Biochemist: The target is a pyridoxamine 5'-phosphate oxidase family protein from Spirochaetales: MLPKIVLEAWEERQLPFVLTTVASDGVPNSIYVISSGLYEGTDIMIADNYFEKTKANIEGGGKASVLFITTDGRPFQVKGTLTYHDSGPVYTFMRKVTPERFPRRAAVLLHPTEVYSGSERLL

The starting nanobody, numbered sequentially along its chain, is: EVQLVESGGGLVQPGGSLRLSCVGSGRTLDFYRVGWYRQAPGQEPEFLARIGVLGFTKYADSVKGRFTISRDLAKSTVYLQMDYLKPEDTAVYYCNARFQSVGETAWGQGTQVTVSS

A model of the two together, with the target as the first chain:
């Protein structure tokens, strides 16, 4: 569960932010992300509009990091695993908050294991 | 796209109160961060208050304790309650909405607040 300070910071996030995933051979892939939100007000959700290598990495184990900075310069990193949703309530939420001009292929939900602000561990 | 209309401005004596409303149409405000700003003649625009998608609020130091932001999502409305008004609060007041998912913004046209004897 994300700390309250991280949920508050999420409201201030600069766009785009960075999603990093890891291939089965350990190679990282980083992409810039815009389309995102908080599923049930607690869980970071990212829309899969144009994923390729990122999707493969999720299917292969889903270790990931989200890196964002607030508009006032506070940095945050959320590490965890990703789940991929092309139906069901997470997907429905994604379709509701993501503009129709985007493909909105699926929703990715982050399950946090570690959270940092700079060098400070928050979870 | 959301469209915003401010209302509730007017003439009030120093020490008085006003409640501004920002009504959203086209889309509901459920997924918007909504804020209030003001601009007096010859001055730069000033942030006053905002309420986030989760209901977290933030206030500028200049208005803490006098202004309160709130919302009624069923009416697609965000309010700014302004108490203990001073002549220096005289300005055009604007609301701004920022869409959660992609950061697109909309502005209202503003409502005039005048604090004067």

Structural biologist: All structures and binding outcomes here are computed predictions rather than measurements.

Biochemist: Does arginine 33 to leucine, in CDR1, make the binder stick better?

Structural biologist: Yes, predicted binding improves. Arg33 forms a salt bridge with target Glu12 and a hydrogen bond to target Glu11's backbone. Leucine instead rests against Glu11, while binder Lys58 pairs with Glu12, perhaps making the arginine dispensable. Leu33 carries forward.

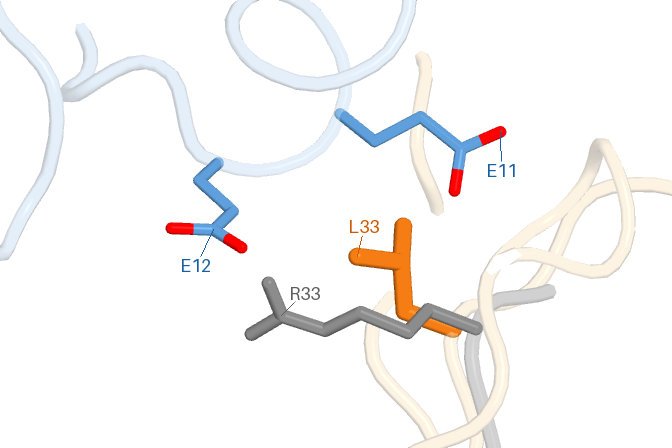
Arginine 33 to leucine beside target Glu11 and Glu12, with the old side chain gray, the new orange and target residues blue. Only one of the repeated predictions is pictured each time, with dashes for its possible hydrogen bonds; the text goes by what most predictions agree on, which may be fewer bonds.

Biochemist: Do phenylalanine 56 to serine and lysine 58 to tryptophan, in CDR2, damage binding?

Structural biologist: They do; predicted binding suffers. Phe56 lies across the target's helical Lys4, Leu7 and Glu8, whereas serine reaches only Glu8, hydrogen-bonding to it. Trp58 contacts target Glu12 without the salt bridge. Either loss could be responsible.

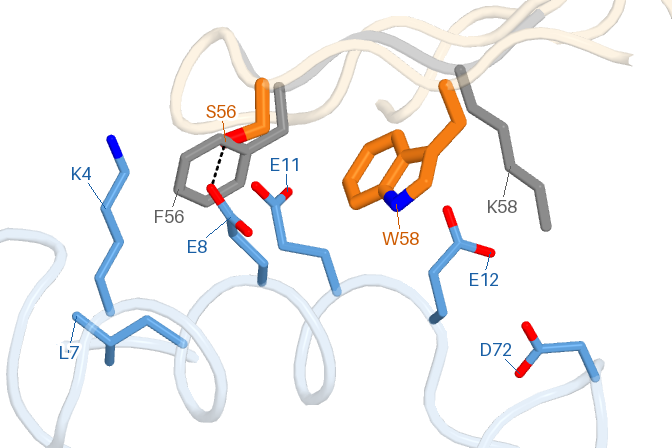
Phenylalanine 56 to serine and lysine 58 to tryptophan near target Lys4, Leu7, Glu8 and Glu12.

Biochemist: Does combining phenylalanine 31 to tyrosine, glycine 55 to valine and serine 101 to asparagine at least match the running best?

Structural biologist: No, the prediction falls far short. The variant has no reliable placement, so contacts cannot identify a culprit. Beforehand, Phe31 covers target Phe93, Lys96 and Val97, Gly55 lacks a steady partner, and CDR3's Ser101 hydrogen-bonds to the backbones of target Ser36 and Val97.

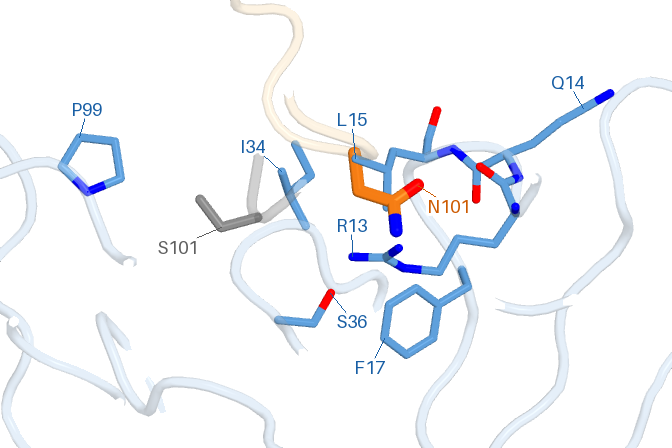
Serine 101 to asparagine, overlaid on the earlier pose, near target Ile34, Ser36 and Pro99.

Biochemist: True or false: with leucine 54 to asparagine, in CDR2, binding no longer equals the running best.

Structural biologist: True, it is predicted to bind much less well. The backbone hydrogen bond to target Glu11 survives, but of leucine's packing partners, Glu11, Leu38 and Gly41, only Gly41 remains. A short polar side chain probably covers this patch poorly.

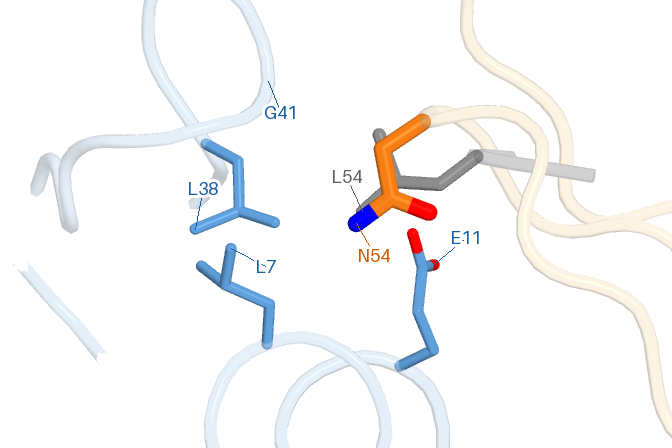
Leucine 54 to asparagine among target Glu11, Leu38 and Gly41.

Biochemist: What is the effect of leucine 54 to histidine?

Structural biologist: Negative, as modelled. Histidine keeps all of leucine's partners, so contacts alone don't explain it. Together with asparagine, it suggests a preference for a nonpolar side chain.

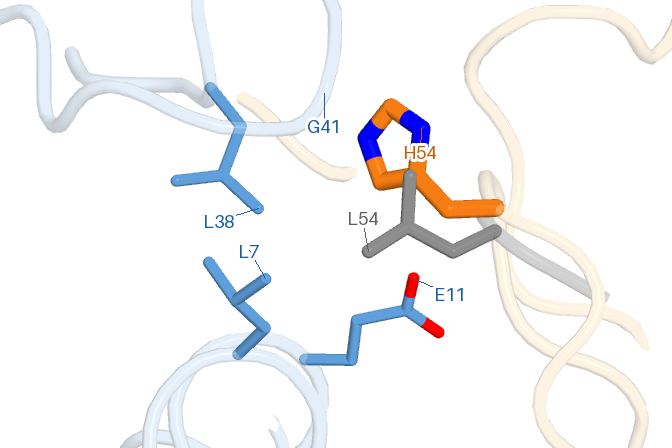
Leucine 54 to histidine among target Glu11, Leu38 and Gly41.

Biochemist: Do valine 53 to glutamate and phenylalanine 99 to leucine compromise recognition?

Structural biologist: No, predicted recognition improves. Position 53 keeps its backbone hydrogen bond to target Glu11. In CDR3, Leu99 retains target Pro99 but gives up Val97. Binder Arg50 gains packing against Glu12, while Leu33 and Leu54 ease away from Glu11. These shifts don't clearly explain the gain. Both substitutions join the running best.

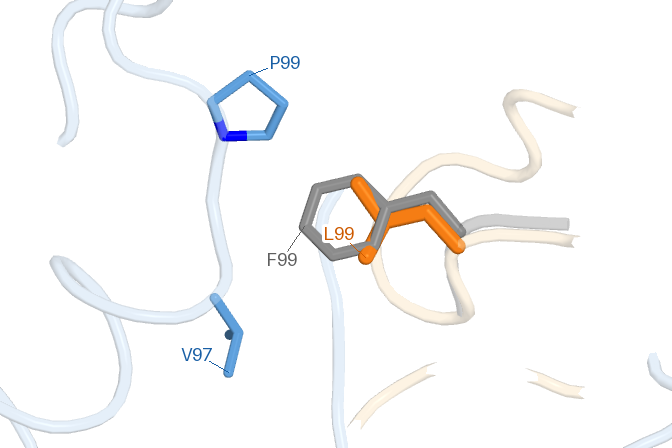
Phenylalanine 99 to leucine beside target Val97 and Pro99.

Biochemist: Would glycine 52 to leucine with phenylalanine 56 to tyrosine give a tighter hold?

Structural biologist: No, the expected hold is weaker. Leu52 presses on target Glu11 and Glu12, where glycine only grazes Glu11, but Tyr56 loses target Lys4 and Leu7. Like charges also meet: binder Glu53 with target Glu11, and binder Lys58 with target Arg74. The added bulk may unsettle CDR2.

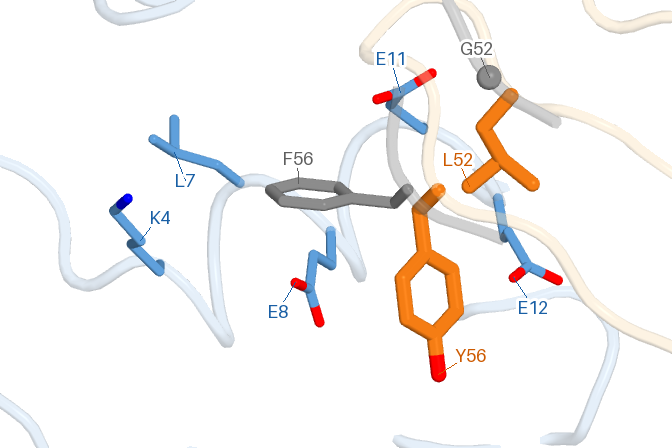
Glycine 52 to leucine and phenylalanine 56 to tyrosine along target Lys4, Leu7, Glu8, Glu11 and Glu12.

Biochemist: Is binding harmed by glycine 52 to histidine, leucine 99 to valine and valine 102 to leucine?

Structural biologist: It is, severely, in the prediction. No trustworthy arrangement emerges. Val102 normally nestles against the target's loop residues Ile34, Ser35 and Pro99, with Leu99 also on Pro99. Reshaping that fit could hurt, as could enlarging position 52.

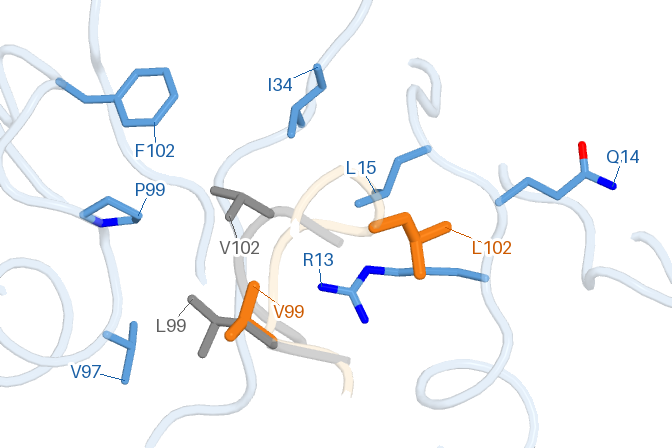
Leucine 99 to valine and valine 102 to leucine, overlaid on the earlier pose, near target Ile34, Val97 and Pro99.

Biochemist: Does changing leucine 33 back to arginine keep pace with the running best?

Structural biologist: Yes, predicted binding roughly matches it. Leucine by now hardly reaches target Glu11, and arginine restores the Glu12 salt bridge without a net benefit. Leucine's earlier advantage apparently depends on the surrounding residues. Leu33 stays.

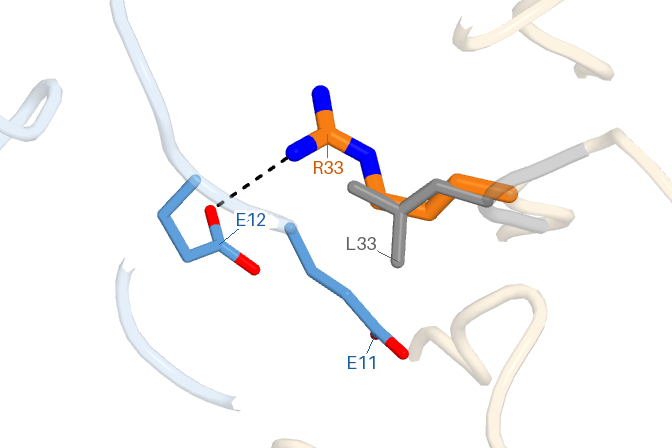
Leucine 33 to arginine beside target Glu11 and Glu12.

Biochemist: True or false: leucine 33 to lysine, serine 101 to tyrosine and valine 102 to tryptophan leave binding weaker.

Structural biologist: True, by the prediction, and the binder shifts position. Lys33 hydrogen-bonds to target Glu11's backbone but approaches the positive Arg13. Tyr101 trades serine's hydrogen bonds for contact with target Leu15. Trp102 keeps Ile34 and gains a backbone bond to target Arg101, but loses Ser35 and Pro99. The large rings may not fit the original site.

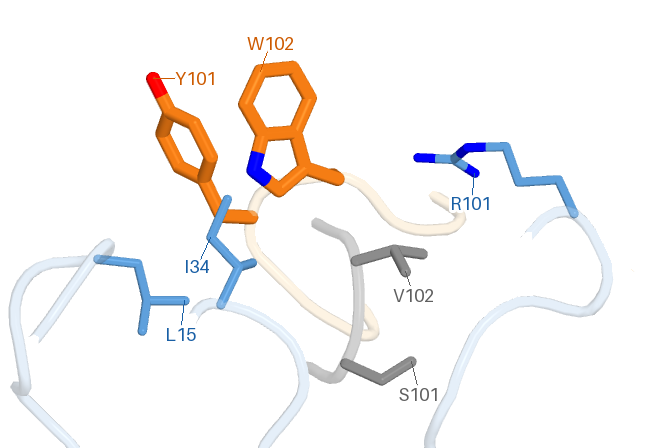
Serine 101 to tyrosine and valine 102 to tryptophan near target Leu15, Ile34 and Arg101, with the old binder overlaid on the new pose.

Biochemist: In brief, what do serine 101 to asparagine and valine 102 to glycine do?

Structural biologist: The computed effect is strongly negative. The binder finds no dependable orientation. Glycine removes the side chain that meets target Ile34, Ser35 and Pro99, and asparagine may disturb serine's hydrogen bonding, though their effects cannot be separated.

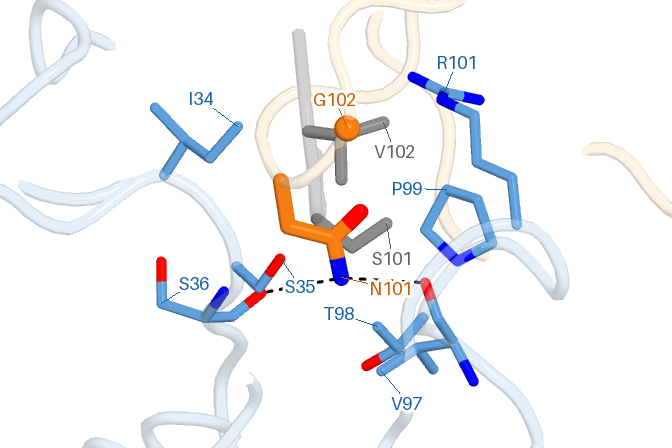
Serine 101 to asparagine and valine 102 to glycine near target Ile34, Ser35, Ser36, Val97 and Pro99.

Biochemist: Does recognition suffer with phenylalanine 31 to glutamine, glutamate 53 to serine and phenylalanine 56 to leucine?

Structural biologist: Yes, predicted recognition drops sharply. Ser53 adds a hydrogen bond to target Glu11, but Gln31 keeps only Val97 and Leu56 only Glu8. Losing both rings' broad coverage of the target helices probably outweighs that bond.

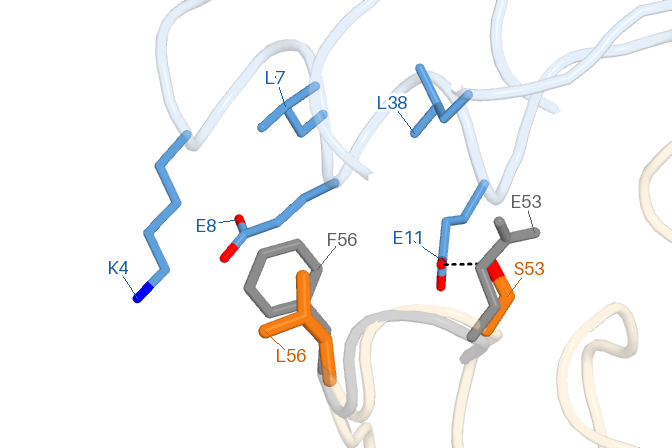
Glutamate 53 to serine and phenylalanine 56 to leucine near target Lys4, Leu7, Glu8 and Glu11.

Biochemist: Does leucine 54 to isoleucine strengthen binding?

Structural biologist: No, predicted binding stays roughly where it is. Isoleucine preserves the backbone bond to target Glu11 and the packing against Leu38 and Gly41, consistent with a preference for aliphatic side chains here. Leu54 remains.

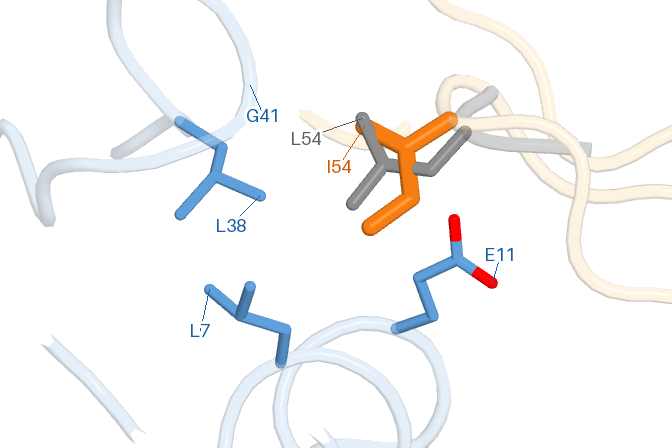
Leucine 54 to isoleucine among target Glu11, Leu38 and Gly41.

Biochemist: Do glycine 52 to proline and phenylalanine 56 to arginine damage binding?

Structural biologist: They do; modelled binding suffers greatly. Pro52 leans on target Glu11, but Arg56 only brushes Glu8 and Glu12, despite its complementary charge, and loses Lys4 and Leu7. Binder Glu53 loses its backbone bond, Leu54 loses target Leu38, and Phe31 loses target Phe93. Proline may distort the loop, or the missing ring may loosen it.

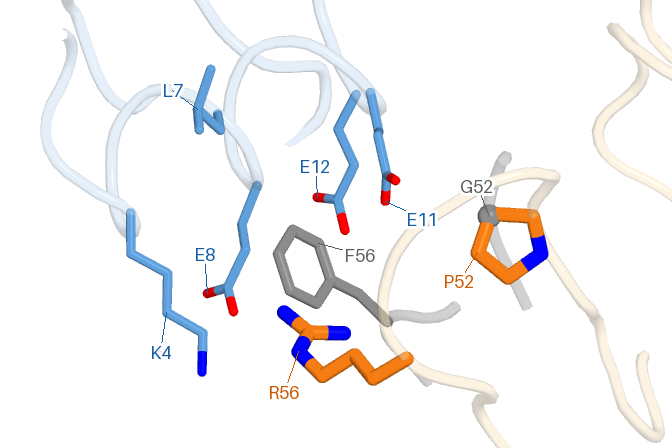
Glycine 52 to proline and phenylalanine 56 to arginine along target Lys4, Leu7, Glu8, Glu11 and Glu12.

Biochemist: Do leucine 29 to phenylalanine, phenylalanine 31 to tyrosine and glutamate 104 to aspartate measure up to the running best?

Structural biologist: Yes, and they are predicted to surpass it. Position 29 has no steady target contact either way. Tyr31 keeps target Phe93, Lys96 and Val97, Asp104 keeps the salt bridge to target Arg101, and binder Leu54 slips off Leu38. The contacts don't explain the gain, but Tyr31 alone seems unlikely to account for the third round's result. All three carry forward.

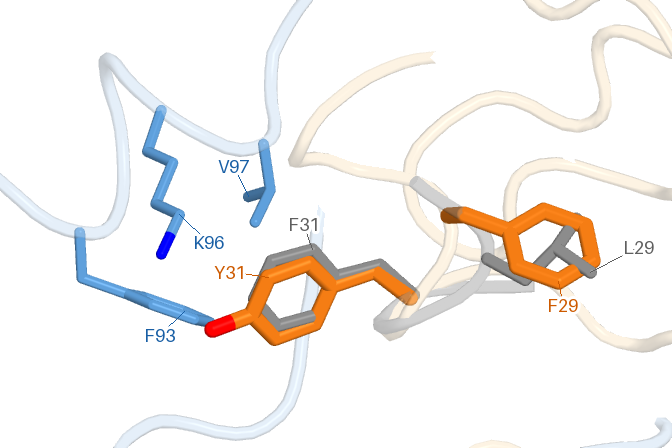
Leucine 29 to phenylalanine and phenylalanine 31 to tyrosine, with target Phe93, Lys96 and Val97.

Biochemist: True or false: arginine 27 to serine with arginine 98 to isoleucine weakens binding.

Structural biologist: False; it is predicted to bind about as well. Arg27 has no steady partner, and serine just skims target Lys96. Ile98 gives up only faint contact with target Arg13 and Leu15. Both positions seem peripheral, and the running best is unchanged.

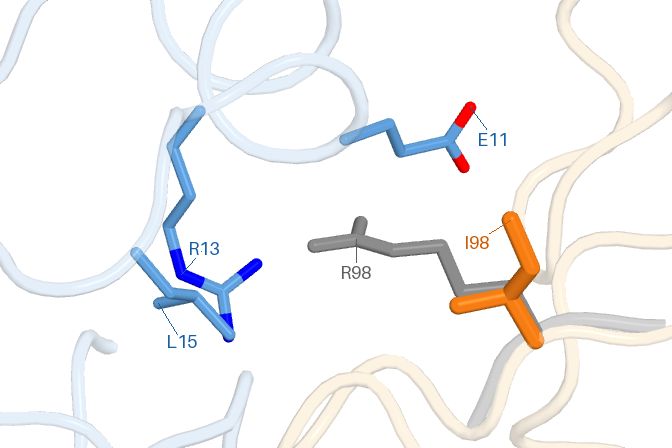
Arginine 98 to isoleucine near target Glu11, Arg13 and Leu15.

Biochemist: Which design is best overall?

Structural biologist: The one carrying Phe29, Tyr31, Leu33, Glu53, Leu99 and Asp104, predicted to bind far better than the start, with a confidently modelled interface: EVQLVESGGGLVQPGGSLRLSCVGSGRTFDYYLVGWYRQAPGQEPEFLARIGELGFTKYADSVKGRFTISRDLAKSTVYLQMDYLKPEDTAVYYCNARLQSVGDTAWGQGTQVTVSS

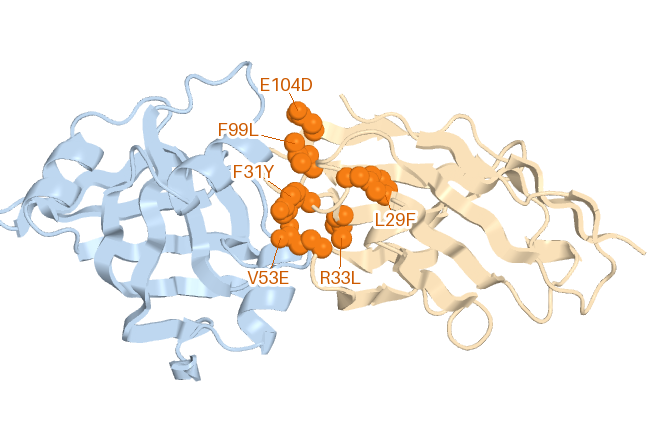
The final complex, with the target pale blue, the binder pale orange and side chains differing from the start as orange spheres.

Biochemist: What does this target want from a binder?

Structural biologist: The predictions favor aromatic rings on its two helical patches: tyrosine or phenylalanine at binder position 31 against Phe93, Lys96 and Val97, and phenylalanine at 56 across Lys4, Leu7, Glu8 and Glu11. Position 54 suits leucine or isoleucine, near target Gly41.

In CDR3, they favor compact Ser101, hydrogen-bonding to the backbones of target Ser36 and Val97, and Val102 against Ile34, Ser35, Pro99 and Phe102, with Leu99 alongside. Binder Arg50 and an acidic residue at 104 supply salt bridges to target Glu12 and Arg101, while the backbones of binder Glu53 and Gln100 bond to target Glu11 and Arg13.

Avoid polar replacements at 54. Be wary, too, of replacing binder Gly52, Phe56, Ser101 or Val102: every such variant is predicted to bind worse, although each carries other substitutions that may share the blame.